User: The target is an HTH arsR-type domain-containing protein. Where does this minibinder sit on it?

Target: MASSPPTPPPSDPSGQYSFEGIDRVLHEKARLGILTSLLAHRDGLVFGTLRDLCTLTDGNLSRHLTTLQEAGLVEIWKGYKGRRPQTLVRLTTDGRKRFLEYLNLLESIVASALSVATPEQKAEPTPKERVGWSPA

Starting binder: SRRRRMLRLFRRFIRLLKRRVRRYDDDDDDDEEEEIFKEIVKWAYLGYAEEEGGDVSPVRRALKENPPKGLPIAFVKFVDFLQ

Here is the predicted structure of the unmutated complex.
Amino acid sequence: MASSPPTPPPSDPSGQYSFEGIDRVLHEKARLGILTSLLAHRDGLVFGTLRDLCTLTDGNLSRHLTTLQEAGLVEIWKGYKGRRPQTLVRLTTDGRKRFLEYLNLLESIVASALSVATPEQKAEPTPKERVGWSPA
Amino acid sequence: SRRRRMLRLFRRFIRLLKRRVRRYDDDDDDDEEEEIFKEIVKWAYLGYAEEEGGDVSPVRRALKENPPKGLPIAFVKFVDFLQ
């Protein structure tokens, strides 16, 4: 005798979270973390500080920085503090422009999701506990 | 609903980041940069507390003992939520 299969989740092809046109170099969690950290520090960040802020290994950070540099999103400077080699990373002008375009697309995706979520829930009573939070 | 609240929080987070990009070349924004950073981290912790049942006391205590790791962690949590 069969157990009933669970109902599949609601459909995903609707485009509620349409990522069409999204910048695939930027749409990666480690690289988003790197770019966000650099945005907060316009003079740049040295490799070790950036690694620690993003909680990456040296190898993972190095690979992502290479990808970002090849895409023109960051600049990488080699130098010395005293006798210690230093690697400094900064956003480029093109990196800032492309990050803004990415954020604009992401905002439009969120706005679309907000407009759809409101009208479809009026017909059902809340079966669960009271709502724990108000809108911020 | 909880989903709608998180989406609004994410929208506010995105808007703060866009403001930072637009003001990137501003020479006198060190204090304001820190305030924007604190606000974004606070919003990420509020979203985290809502997922853990709405009690912010553990998050607030952790913030005092181990200052937040910053923007990358907040952004990752919102991107994961958006999936």

Reply: The site is mostly helical. Binder helix 1 follows target L103, L106, V110 and L114, the next loop reaches target R42 and R96, and helix 4 covers target L32 and T36. All structures and outcomes here come from computation, not experiment.

User: Binder I14 packs against target L103, L106 and E107, while R22 grazes target L100. I14L/R22D: keep or toss, binding-wise?

Reply: Either. Predicted binding is about the same, so the starting design remains the incumbent, the best so far. L14 loses target L103 but retains the other partners, suggesting some tolerance in hydrophobic shape.

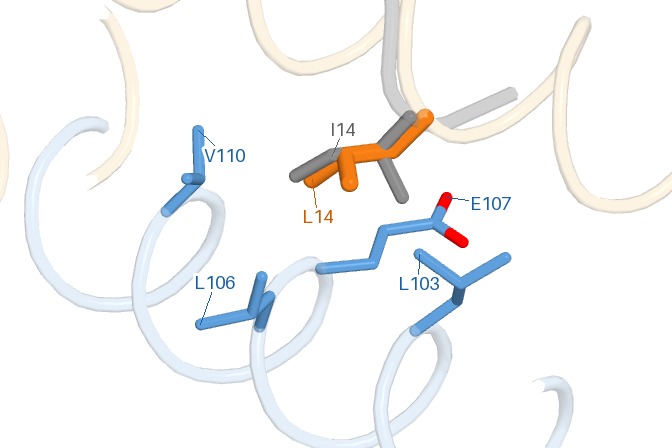
I14L beside target L103, L106, E107 and V110, with the old side chain gray, the new orange and target residues blue. In every panel, a dashed line is a polar contact in that particular model; some don't hold up in repeat predictions, and the text doesn't count them.

User: Binder K18 touches target L100 and L103, hydrogen-bonds to N104 and salt-bridges E107. Binder L82 touches target Y17 and F19. Is K18E/L82Q predicted to bind more strongly?

Reply: No, it appears to bind far more weakly, with no reliable pose. Charge reversal beside target E107 and a polar group at a hydrophobic contact could both contribute.

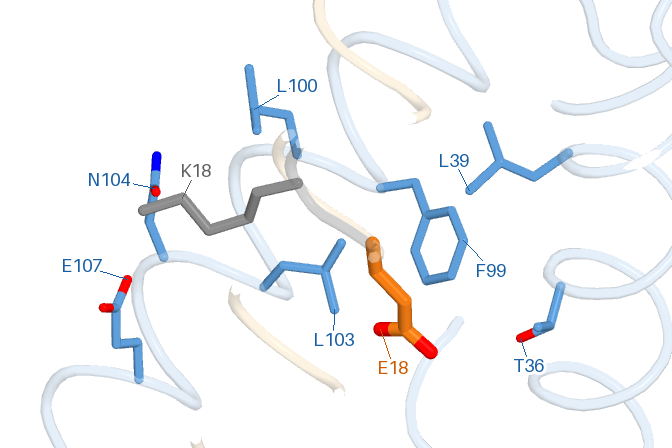
K18E laid onto the earlier pose, near target L100, L103, N104 and E107.

User: Binder F75 rests against target L32, F99 and L106. How does K18L/F75L affect the thermodynamic favourability of binding?

Reply: It is predicted to drop sharply, and the binder's placement becomes uncertain. Leucine cannot make K18's polar bonds, though F75L may share the blame.

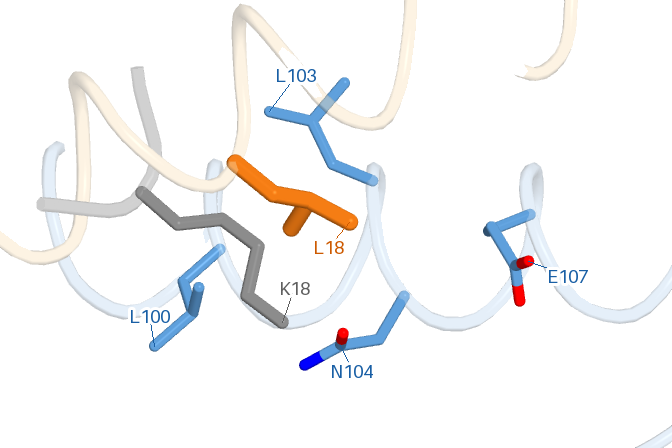
K18L beside target L100, L103, N104 and E107.

User: Binder R15 salt-bridges target E107, and G54 has no steady partner. R15P/G54R: keep or toss?

Reply: Toss; predicted binding worsens. The pose shifts, P15 only brushes target E107, and R54 finds no lasting contact. Proline removes the charge and probably distorts helix 1.

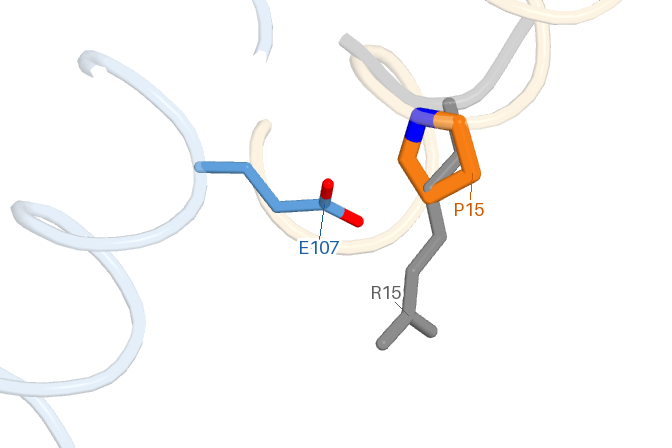
R15P beside target E107.

User: Binder R3 packs against and hydrogen-bonds to target Y17, while E33, in helix 2, skims target A40. Is R3V/E33M predicted to bind more strongly?

Reply: No, it appears far weaker, and no dependable arrangement emerges. Valine's side chain cannot supply that hydrogen bond, but the known contacts do not readily explain so large a loss.

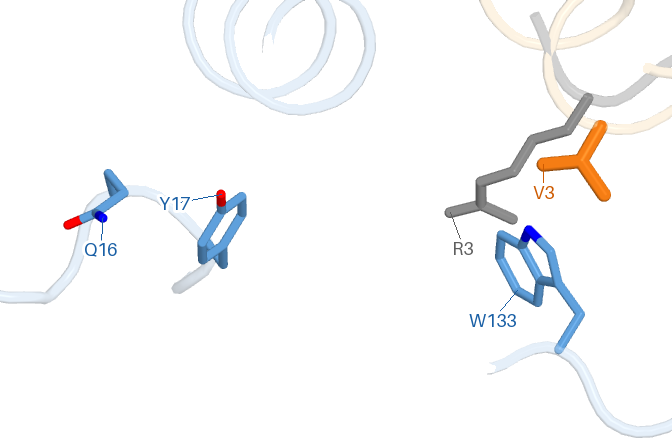
R3V beside target Q16, Y17 and W133.

User: Binder E50, in helix 2, has no steady contact, and F75 still meets target L32, F99 and L106. How does E50M/F75I affect the favourability of binding?

Reply: It goes up in the prediction, making this the incumbent. I75 packs against target L32 and T36, while M50 stays off the interface. Binder L17 gains target L39, and binder L82 trades target Y17 for I109. A smaller side chain at 75 may seat the helices better, though this step does not isolate it.

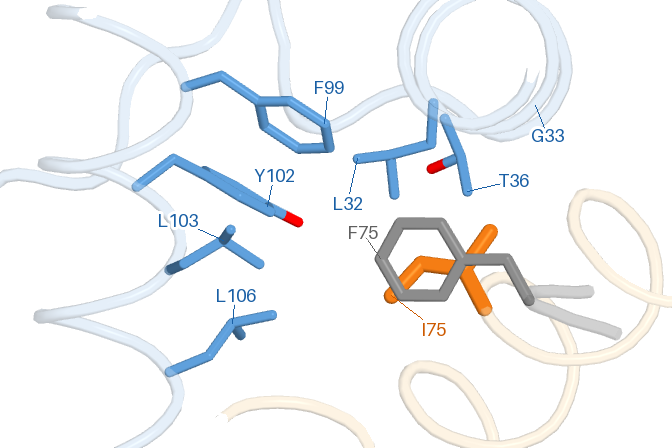
F75I among target L32, T36, F99 and L106.

User: Binder loop residue P68 lightly touches target H41 and L53, and I75 now meets target L32 and T36. P68T/I75M: keep or toss?

Reply: Keep; predicted binding improves, and the incumbent now carries E50M/P68T/F75M. T68 hydrogen-bonds to target H41, and M75 retains both partners. Binder R4 and R20 gain hydrogen bonds to target Q121 and the A40 backbone, respectively. The new hydroxyl, methionine's flexibility or both may help.

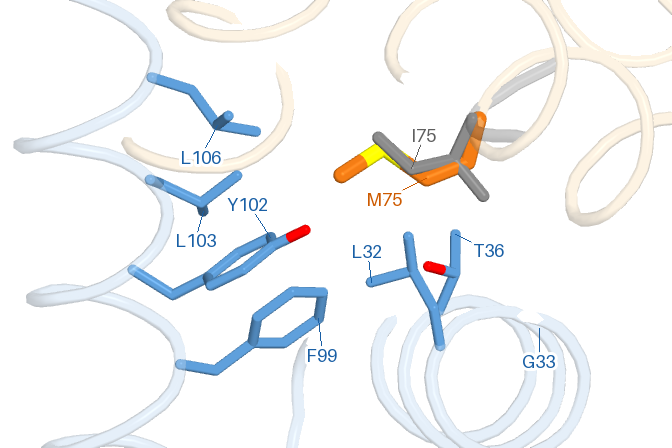
I75M among target L32, T36, F99 and L106.

User: Binder Y24, in a loop, lies against target L39, R42 and R96 and hydrogen-bonds with R42. Binder K69 touches target L53 and bonds to the D52 backbone. Is Y24N/K69W predicted to bind more strongly?

Reply: No, it appears weaker. N24 scarcely reaches target R42, and W69 keeps target L53 without the hydrogen bond. Lost aromatic packing and lost polar bonds probably both matter.

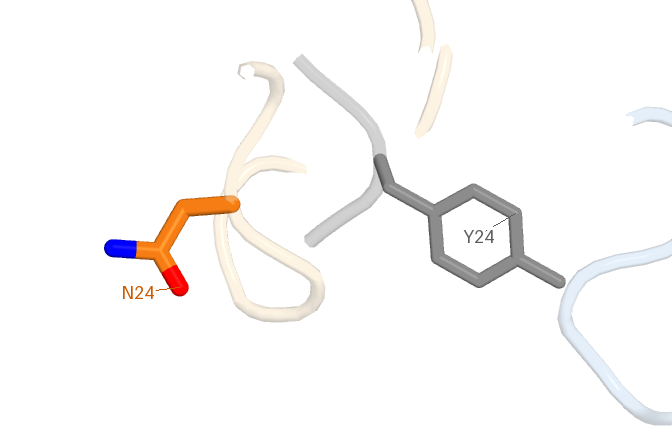
Y24N, with the old binder laid onto the new pose.

User: Binder E34 has no steady partner, and L71, in helix 4, touches target T36. What does E34R/L71M do to the favourability of binding?

Reply: It is predicted to go down. R34 stays uninvolved and M71 adds target A40, but binder R4 swaps target Q121 for backbone bonds, and binder F37 loses target H41. Those changes may outweigh the added packing.

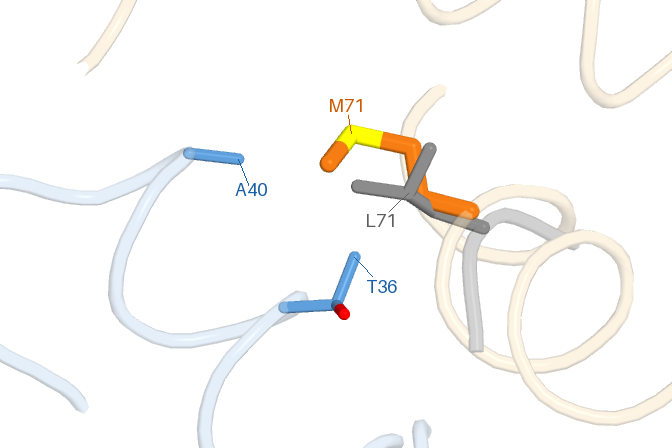
L71M beside target T36 and A40.

User: Binder V21 nestles against target L39, R96 and L100, while R22 now lacks a steady contact. V21A/R22D: keep or toss?

Reply: Toss; modelled binding worsens. A21 gains backbone hydrogen bonds to target R42 and R96 but packs only against L39, and D22 has no partner. Since R22D appeared in an earlier neutral pair, alanine's smaller size is the likelier cause.

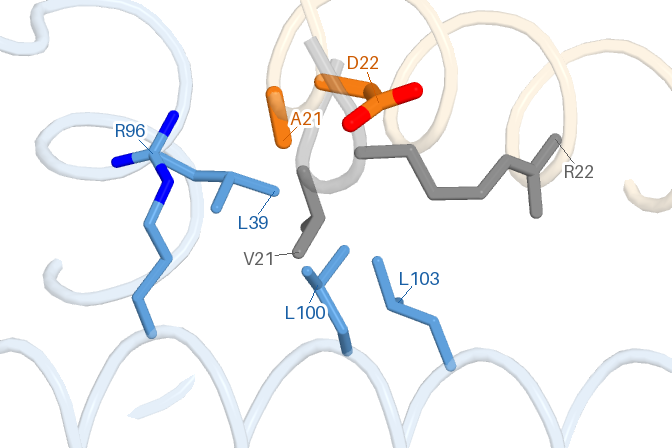
V21A/R22D near target L39, R96, L100 and L103.

User: In the incumbent, R3 has no steady contact, and loop residue N66 leans on target L53. Is R3K/N66K predicted to bind more strongly?

Reply: No, it appears weaker. K3 hydrogen-bonds to target Y17, but K66 leaves target L53, and contacts with target Q121 and H41 are lost elsewhere. The new bond apparently does not compensate.

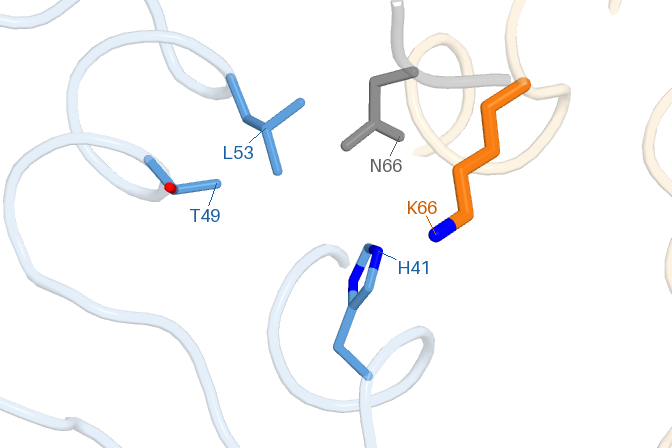
N66K near target H41, T49 and L53.

User: Along helix 1, binder R8 touches target L114, and L17 touches target L39 and L103. How does R8Y/L17D affect the favourability of binding?

Reply: It falls steeply in the prediction, leaving no trustworthy pose. Burying a carboxylate between leucines is probably costly, although R8Y may contribute.

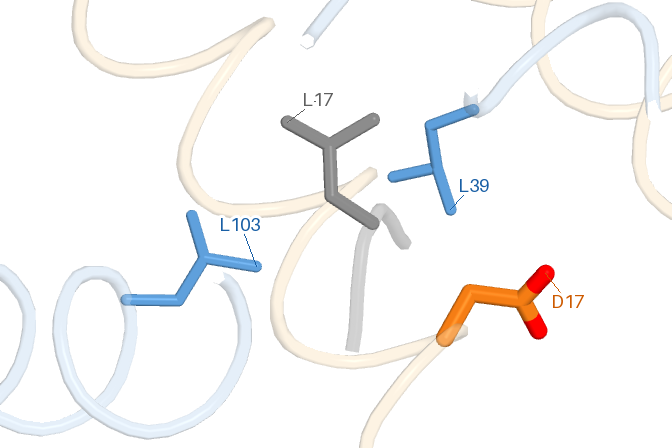
L17D laid onto the earlier pose, beside target L39 and L103.

User: Binder E33 now salt-bridges target R42, and M75 contacts target L32 and T36. E33D/M75L: keep or toss?

Reply: Toss; computed binding worsens. D33 loses the bridge, probably because it is shorter, and L75 meets target F99 instead of L32 and T36. Both favoured residues at binder position 75 reach target T36, so shape may matter beyond hydrophobicity.

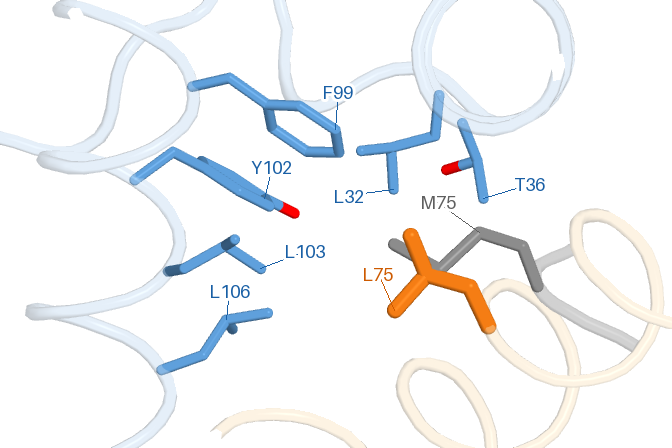
M75L among target L32, T36, F99 and L106.

User: Binder V21 meets target L39, R96 and L100, and D25 salt-bridges that same arginine. Is V21D/D25N predicted to bind more strongly?

Reply: No, it appears weaker. D21 keeps those neighbours and takes over the salt bridge, while N25 disengages. Moving the bridge may not repay the cost of placing charge beside leucines.

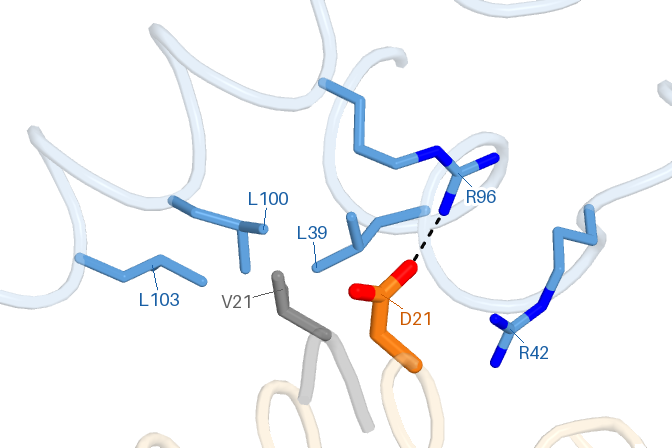
V21D among target L39, R42, R96 and L100.

User: Binder R3 remains unpartnered, while L82 packs against target F19, I109 and V110. How does R3V/L82Q affect the favourability of binding?

Reply: It is predicted to go down. V3 makes no steady contact, Q82 only grazes target I109 and V110, and binder Q83 loses target F19. Glutamine probably suits this hydrophobic patch poorly.

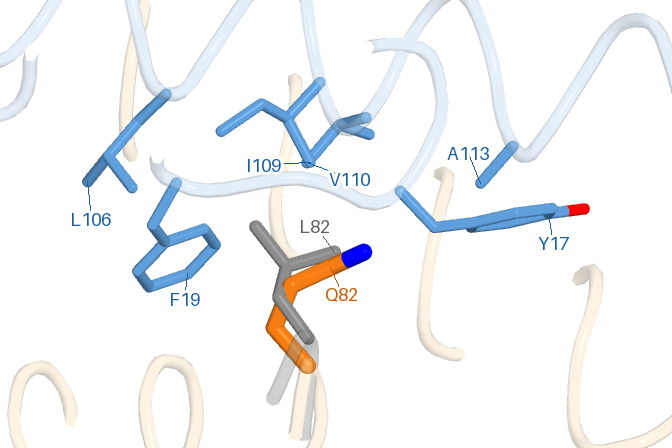
L82Q near target F19, I109 and V110.

User: Binder L17 sits against target L39 and L103, and K69 engages target D52 and L53. L17R/K69Q: keep or toss?

Reply: Toss; predicted binding is much worse, with no credible placement. Either charge at binder position 17 accompanies a large loss, suggesting a need for hydrophobicity, though neither replacement comes alone.

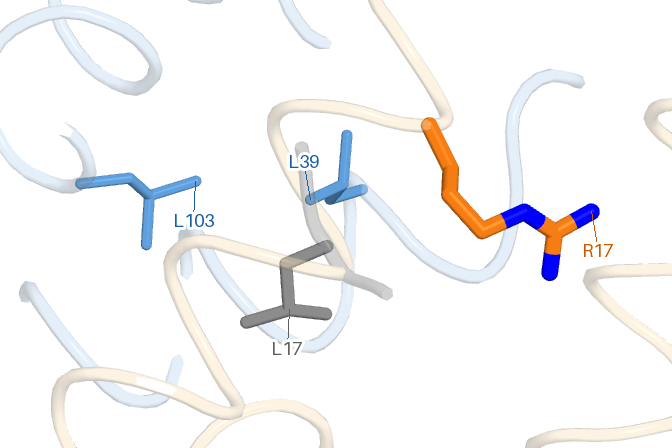
L17R laid onto the earlier pose, beside target L39 and L103.

User: Which design is best overall?

Reply: The incumbent carrying E50M/P68T/F75M, which is predicted to bind far better than the start.

Final binder: SRRRRMLRLFRRFIRLLKRRVRRYDDDDDDDEEEEIFKEIVKWAYLGYAMEEGGDVSPVRRALKENPTKGLPIAMVKFVDFLQ

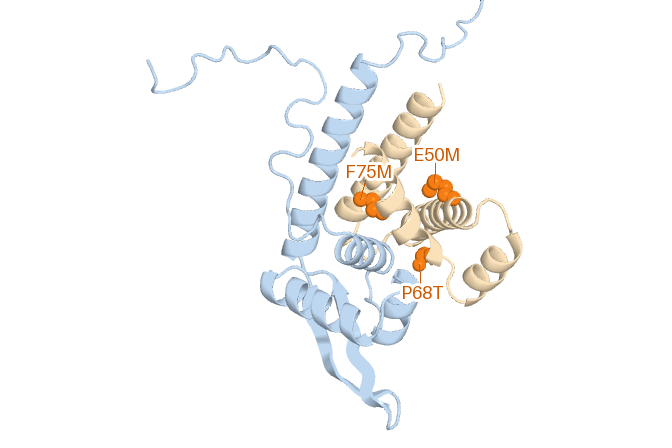
The final complex, with the target pale blue, the binder pale orange and side chains that differ from the start as orange spheres.

User: What does this target want from a binder?

Reply: Replacements come in pairs, so individual roles are inferred. The predictions favour a hydrophobic face on helix 1, with binder L7, F10, I14, L17 and V21 covering the target surface from L114 to L39. Leucine also seems tolerated at 14. On helix 4, they favour methionine or isoleucine at 75 against target L32 and T36, and leucine at 82 against target F19, I109 and V110.

Around that core, they favour binder R15 and K18 near target E107, binder D25 near target R96, binder E33 and aromatic Y24 near target R42, and binder T68 bonding to target H41. They disfavour charge at binder positions 17 and 21, a smaller side chain at 21 or 24, glutamine at 82, loss of the lysine at 18 and proline within helix 1.